The binder covered the edge of a β-sheet and the adjoining face of a PH domain-like protein from Candida tenuis.

Target sequence: MLFEKEKNPPYTTKGVGELKLLKNSETGKSRILVRADGGLRVLLNSGIQGNFQYETISDGLVRFPVINSDQKLDTFVIKVKTKDDGEQLVAKLNELKN

Starting binder, a 79-residue minibinder: SNFNPASRRVYVMPLKDIMRAAKKGDIDGLKKIASIMSSDDPEEAIAKIAKILKEKGLYKYLDLLEKLEQAIKEDLANQ

Computed backbone of the complex, before any changes:
Amino acid sequence: MLFEKEKNPPYTTKGVGELKLLKNSETGKSRILVRADGGLRVLLNSGIQGNFQYETISDGLVRFPVINSDQKLDTFVIKVKTKDDGEQLVAKLNELKN
Amino acid sequence: SNFNPASRRVYVMPLKDIMRAAKKGDIDGLKKIASIMSSDDPEEAIAKIAKILKEKGLYKYLDLLEKLEQAIKEDLANQ
Repeated sequence: MLFEKEKNPPYTTKGVGELKLLKNSETGKSRILVRADGGLRVLLNSGIQGNFQYETISDGLVRFPVINSDQKLDTFVIKVKTKDDGEQLVAKLNELKN
Repeated sequence: SNFNPASRRVYVMPLKDIMRAAKKGDIDGLKKIASIMSSDDPEEAIAKIAKILKEKGLYKYLDLLEKLEQAIKEDLANQ
């Protein structure tokens, strides 16, 4: 059974990691992958979906919505180093979502 | 096209963590988040947190940002 907020949330998905955007050339579907500490932990692994709006919150902060295993919307914040990096990431996400 | 998929170092966190810290009045937690949002400019970091709270309709917690700003200024004054 899942214990939500009050005791000990079973998972955290936060931290610093390396981001990759991966495209399956046969299906055309893309996903985002962020792995921490040389790949020992997955911080984010989600499909890039055409029904989502990818956008910045502010300079260097990208909003990334996902549907979690409970069929609920979870939104992640992705902090990148520069404003230009954030704009490039958003542009690529919106390109890959179709 | 020419987007290089070379690794980029990023920080990822659930948006809910920011909202939870604000709802609890967790100034120390908000300070940690602020340092991640901008290590060089505390006012910028606070503005980013404020924008998230406004977008989530959490306007009653914006007064915490004055306390956050004061706490950050006190830490800087002790350096």

The binder's strand paired with target G15–L19 and T75–K79, while its helices lay over target I57, L61 and R63. All structures and binding outcomes were computed, not measured. Each candidate was built from and compared with the incumbent, the best design up to that point.

## Candidate 1

V10N, M13V, L15Q and K48T together gave a large predicted regression, with no reliable pose. Binder V10 had packed against target L19, V34 and I78, M13 had paired with V77, L15 had covered T75 and V77, and K48 had bonded to the D59 backbone. Polar groups at the hydrophobic positions 10 and 15 may have been costly, but no substitution was isolated.

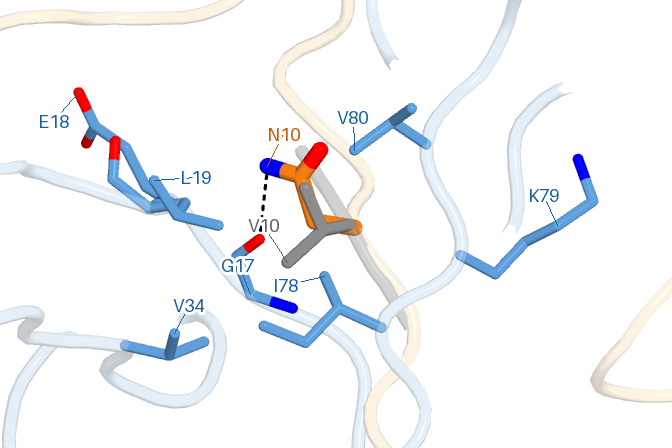
V10N near target L19, V34 and I78, with the old side chain gray, the new one orange and target residues blue. Throughout, dashed lines are the polar contacts of just the one model drawn; the text goes by what most predictions agree on, which may be fewer bonds.

## Candidate 2

The I18D variant's predicted affinity sank far below the incumbent's, and no credible complex emerged. Binder I18, in the first helix, had only grazed target V77, so the charge may have disturbed the binder's own packing.

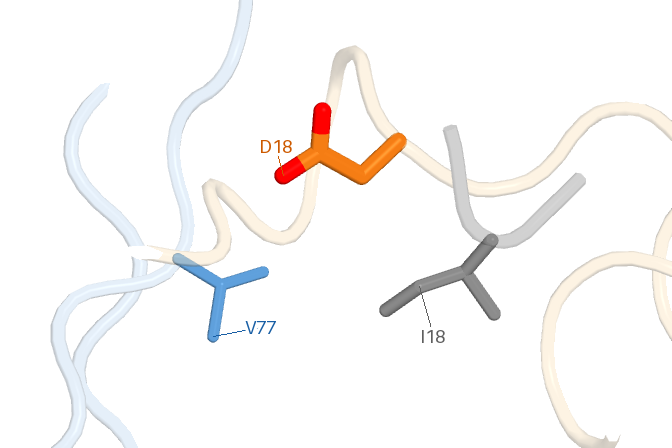
I18D, laid onto the earlier pose, near target V77.

## Candidate 3

E55R tightened the modelled hold on the target and was carried forward. In the third helix, binder E55 had formed a salt bridge with target R63; the arginine bridged to target E55 instead. The new pairing apparently outweighed both the like charge of nearby R63 and binder K51's lost packing on target I57.

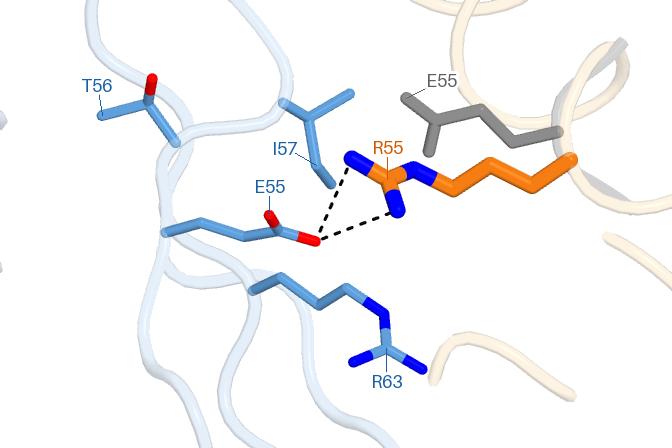
E55R with target E55, I57 and R63.

## Candidate 4

With M37K, the binder was predicted to be much weaker and had no dependable pose. Binder M37, in the second helix, had rested on target L61, a hydrophobic site probably ill-suited to a charge.

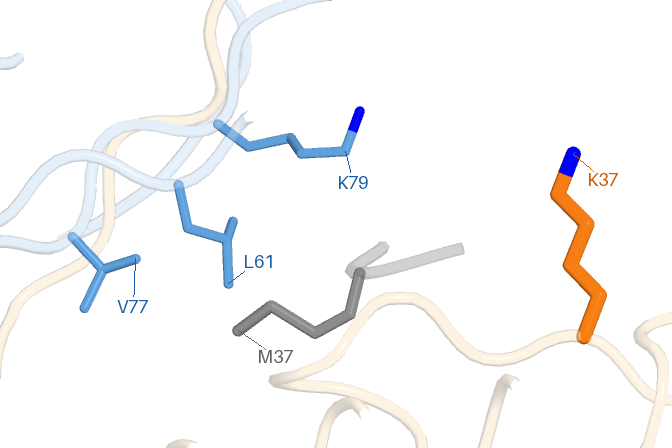
M37K, laid onto the earlier pose, near target L61 and V77.

## Candidate 5

The computed verdict on R9E, L15I, D17E and I36T was far worse, with no settled pose. Binder R9 had packed on target V16 and L15 on T75, whereas D17 and I36 had only brushed K14 and K79. Their separate effects remained unknown.

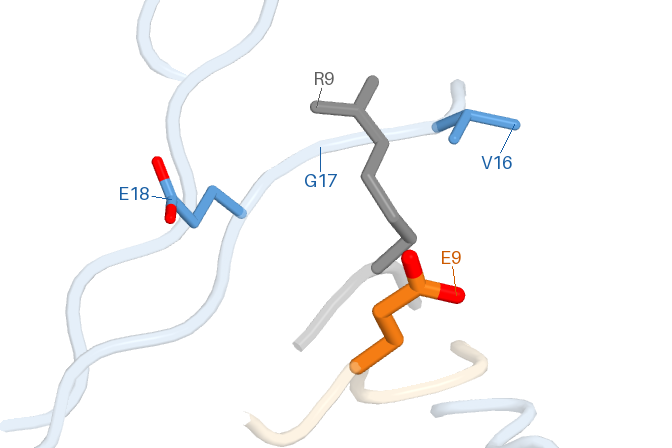
R9E, laid onto the earlier pose, near target V16, G17 and E18.

## Candidate 6

P14Y, S38G, D40N and R55E brought a large predicted regression and left the pose uncertain. Binder P14 had lain against target K14 and F76, while loop residues S38 and D40 had no stable contact. R55E reversed an earlier gain, but the starting binder had docked with that glutamate, so the reversal alone seemed an insufficient explanation.

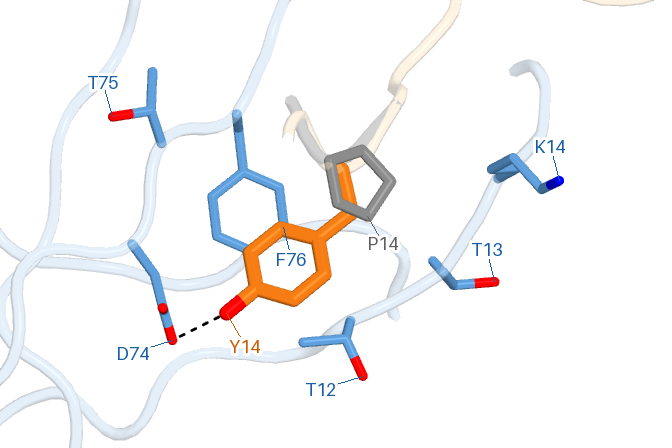
P14Y near target K14, D74 and F76.

## Candidate 7

The V10Y variant's expected affinity fell far below the incumbent's. The tyrosine kept the backbone bond to target G17 and packing on L19 and I78, but exchanged V34 for V80. Binder R8 lost its backbone bond to target L19, and Y11 and V12 lost packing on G15 and L44, suggesting that the bulky ring displaced the strand.

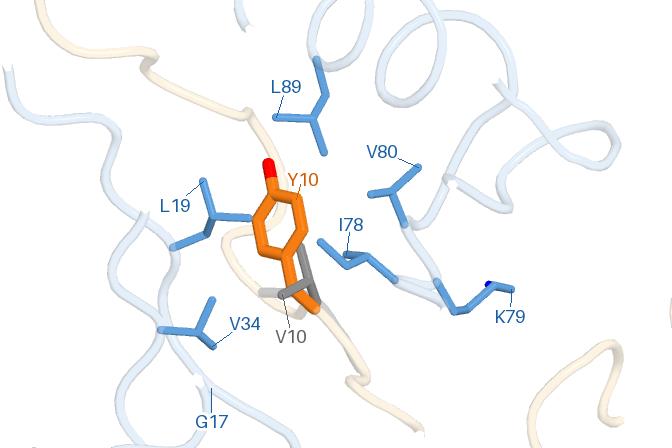
V10Y among target L19, V34, I78 and V80.

## Candidate 8

P5A, P14S, I52K and R55D left the modelled hold much looser, without a trustworthy pose. Binder P5 had scarcely reached target D85, and P14 had packed on K14 and F76. I52K put a charge where the binder had covered target I57, and R55D replaced the partner of target E55 with another acid. Either could have contributed.

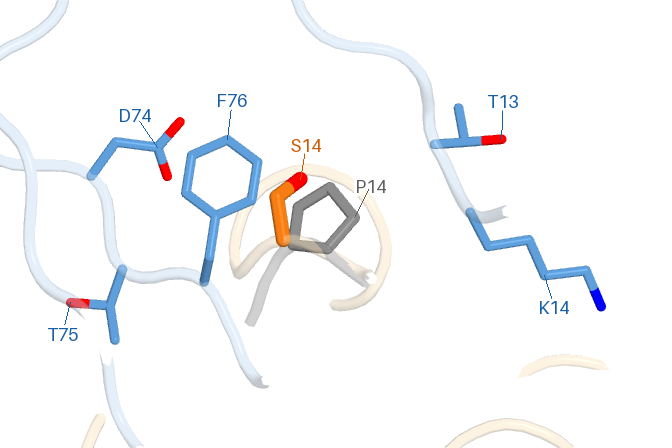
P14S near target K14 and F76.

## Candidate 9

The binder with M37F was predicted to be stronger and became the incumbent. Phenylalanine kept the contact with target L61 and also reached V77, probably covering this hydrophobic patch more fully. Binder D17 gained a salt bridge with target K14.

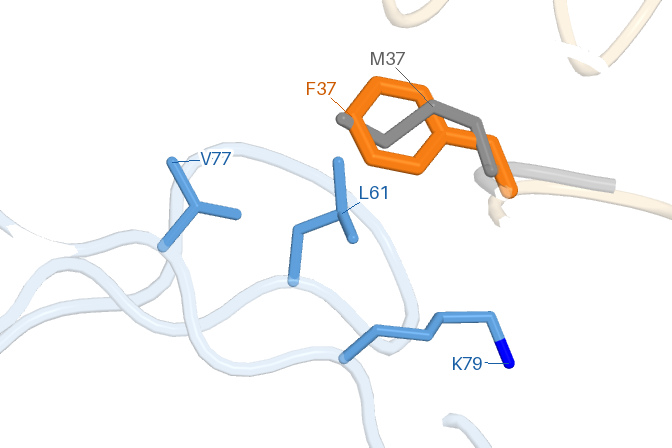
M37F with target L61 and V77.

## Candidate 10

K51L was neutral in the prediction and was not retained. Binder K51, in the third helix, had packed on target S58, and leucine packed on I57 instead, apparently an even trade.

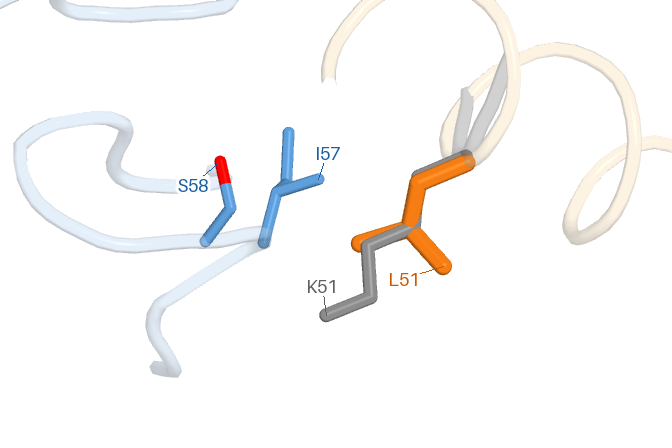
K51L with target I57 and S58.

## Candidate 11

K48E was a large predicted regression. Binder K48 had hydrogen-bonded to the backbone of target D59 and lain across L61; glutamate only skimmed them. A carboxylate cannot donate that bond and may have been repelled by D59. New contacts from binder F3 to target L19 and L89, and from R9 to D37, did not compensate.

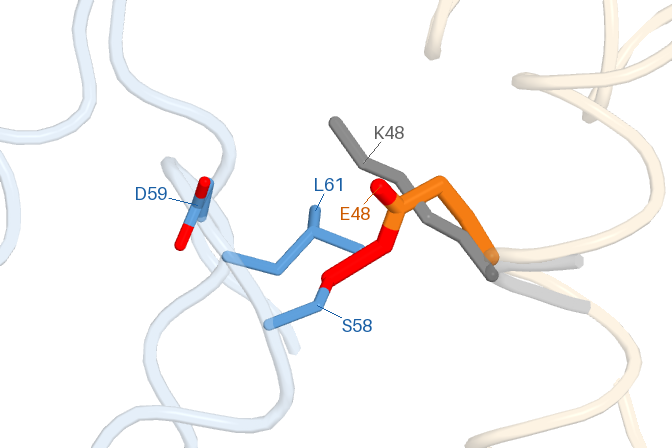
K48E near target S58, D59 and L61.

## Candidate 12

The P14F variant's predicted affinity stayed about level, and the incumbent stood. At the end of the binder's strand, the ring kept proline's contacts with target T13 and F76 and added D74. Binder R9 and K16 gained salt bridges with target D37 and D74, and I36 packed on K79, but D17 lost its bridge to K14.

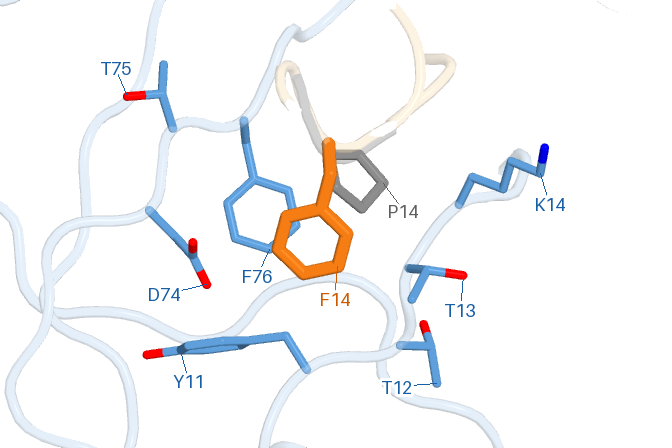
P14F with target T13, D74 and F76.

## Candidate 13

Y11L loosened the computed hold greatly. Binder Y11 had spread over target G15, V16 and K79; leucine kept the backbone bond to K79 but packed only on V16. Binder D17 also lost its bridge to target K14, which M13 now touched. A broad ring seemed better suited to this stretch of sheet.

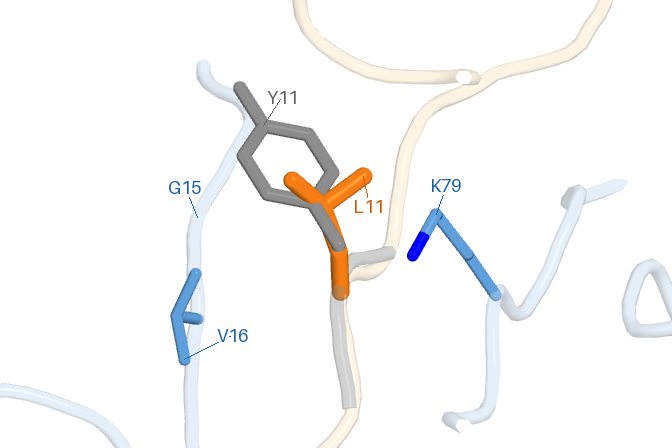
Y11L with target G15, V16 and K79.

## Candidate 14

With P14F, F37M, S38G and R55V, the binder was predicted to be far weaker. Binder F14 again reached target D74 and G38 made no lasting contact, but M37 gave up V77 and V55 lost the bridge to target E55. Binder K48 also lost its bond to target D59. Since P14F alone had been neutral, undoing both earlier gains was a plausible cause.

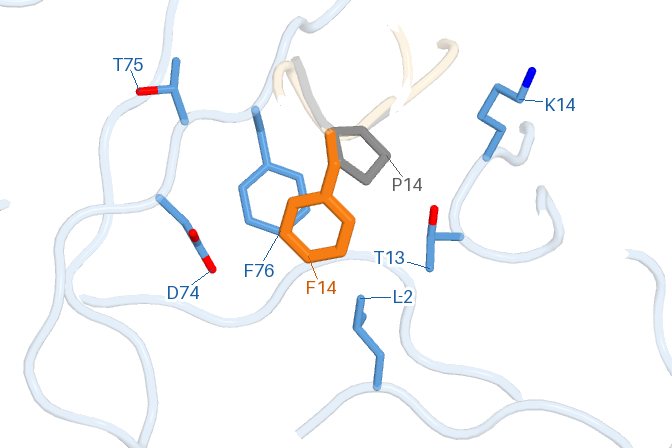
P14F near target T13, K14, D74 and F76.

## Candidate 15

The computed verdict on P14K, L15M, K32H and E69R was better, and all were carried forward. Binder K14 kept proline's packing on target F76, left T13 and formed a salt bridge with D74. Binder M15 retained leucine's contacts with target T75 and V77, H32 grazed K14, and R69 stayed clear of the target.

Elsewhere, binder R9 bridged to target D37, I18 packed on V77 and I36 on K79, while the Y11–G15, V12–L44 and D17–K14 binder–target contacts lapsed. The D74 bridge was a plausible contributor, but no substitution could be credited alone.

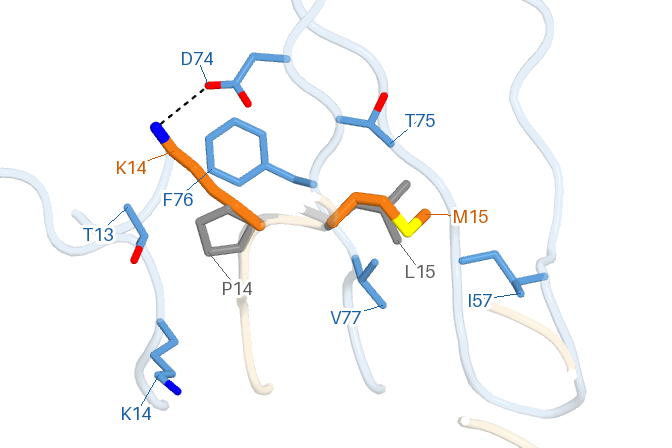
P14K and L15M with target D74, T75, F76 and V77.

## Candidate 16

S1N produced no appreciable predicted change and was not kept. The binder's terminal serine had no persistent contact, and asparagine only brushed target L21 and K23. Binder K14 also came close to the like-charged target K14.

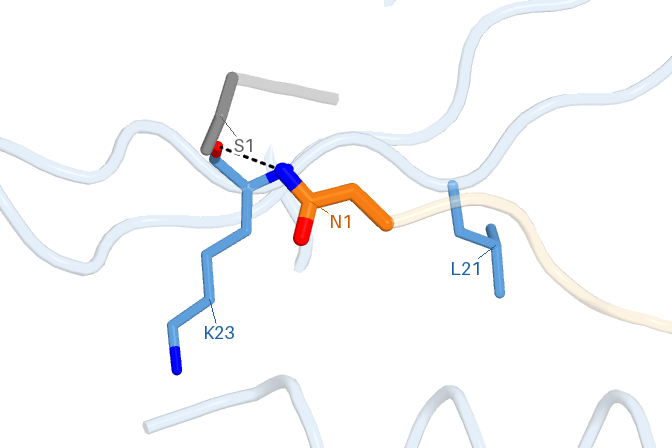
S1N near target L21 and K23, with the old binder laid onto the new pose.

## Candidate 17

The M15Y variant's predicted affinity dropped below the incumbent's. Tyrosine preserved the contacts with target T75 and V77 and added I57, but binder I18 lost its packing on V77. The rigid ring may have crowded its neighbours at the start of the first helix.

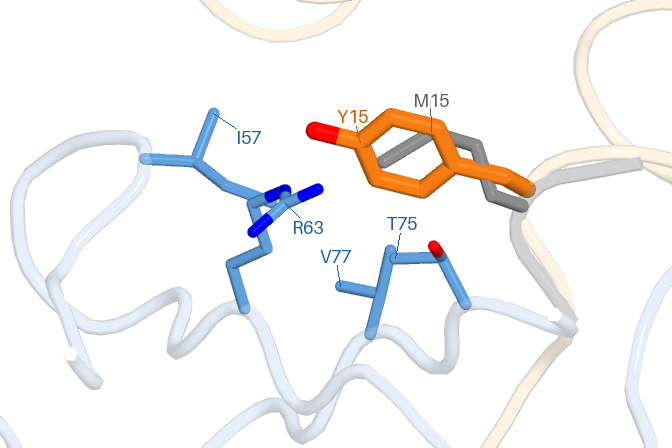
M15Y with target I57, T75 and V77.

## Candidate 18

M13L left the modelled hold much as it was, and the incumbent remained. The side chain moved from target K14 to T13 while the backbone bond to V77 persisted, suggesting that this strand position contributed mainly through its backbone.

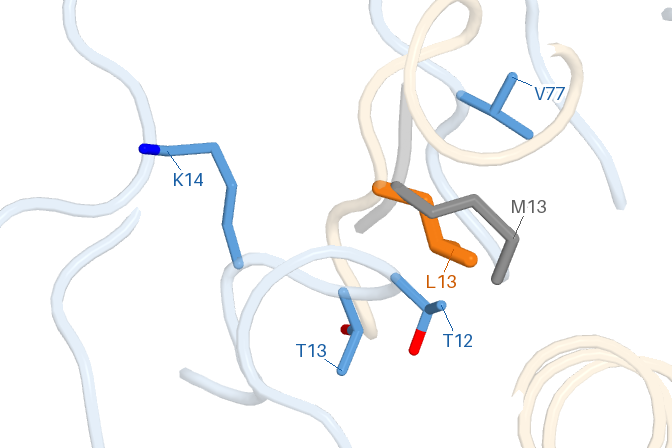
M13L with target T13, K14 and V77.

## The resulting design

Candidate 15 was the best overall, carrying P14K, L15M, K32H, M37F, E55R and E69R. It was predicted to bind far better than the starting design, with a confidently modelled interface.

Final binder sequence: SNFNPASRRVYVMKMKDIMRAAKKGDIDGLKHIASIFSSDDPEEAIAKIAKILKRKGLYKYLDLLEKLRQAIKEDLANQ

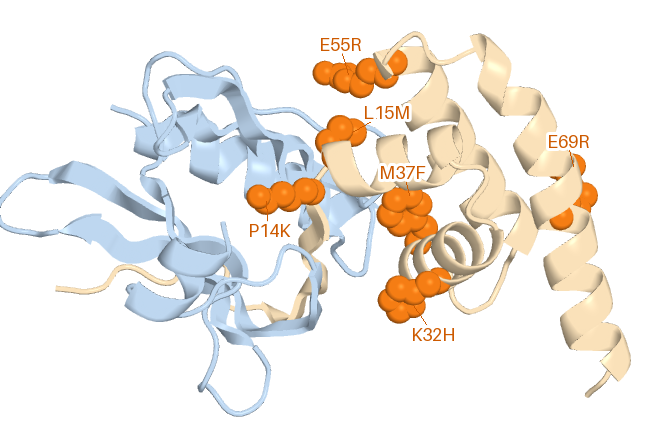
The final complex, with the target pale blue, the binder pale orange and side chains that differ from the start as orange spheres.

The predictions favored a binder strand at positions 8–15 whose backbone paired with target L19, G17 and G15 on one side and K79, V77 and T75 on the other. It was best served by a compact valine at binder position 10, against target L19, V34 and I78, and a broad tyrosine at 11, over V16 and K79. Methionine or leucine suited 13 and 15, and isoleucine suited 18. Phenylalanine was preferred at 37, over target L61, although its V77 contact did not persist in the final model.

Around this core, the predictions favored positive binder side chains facing acidic target sites: K48 by D59, R55 by E55 and, less certainly, K14 by D74. Binder positions 1, 13, 14 and 51 tolerated the single substitutions tried. The changes to avoid were tyrosine at 10 or 15, leucine at 11, aspartate at 18, lysine at 37 and glutamate at 48.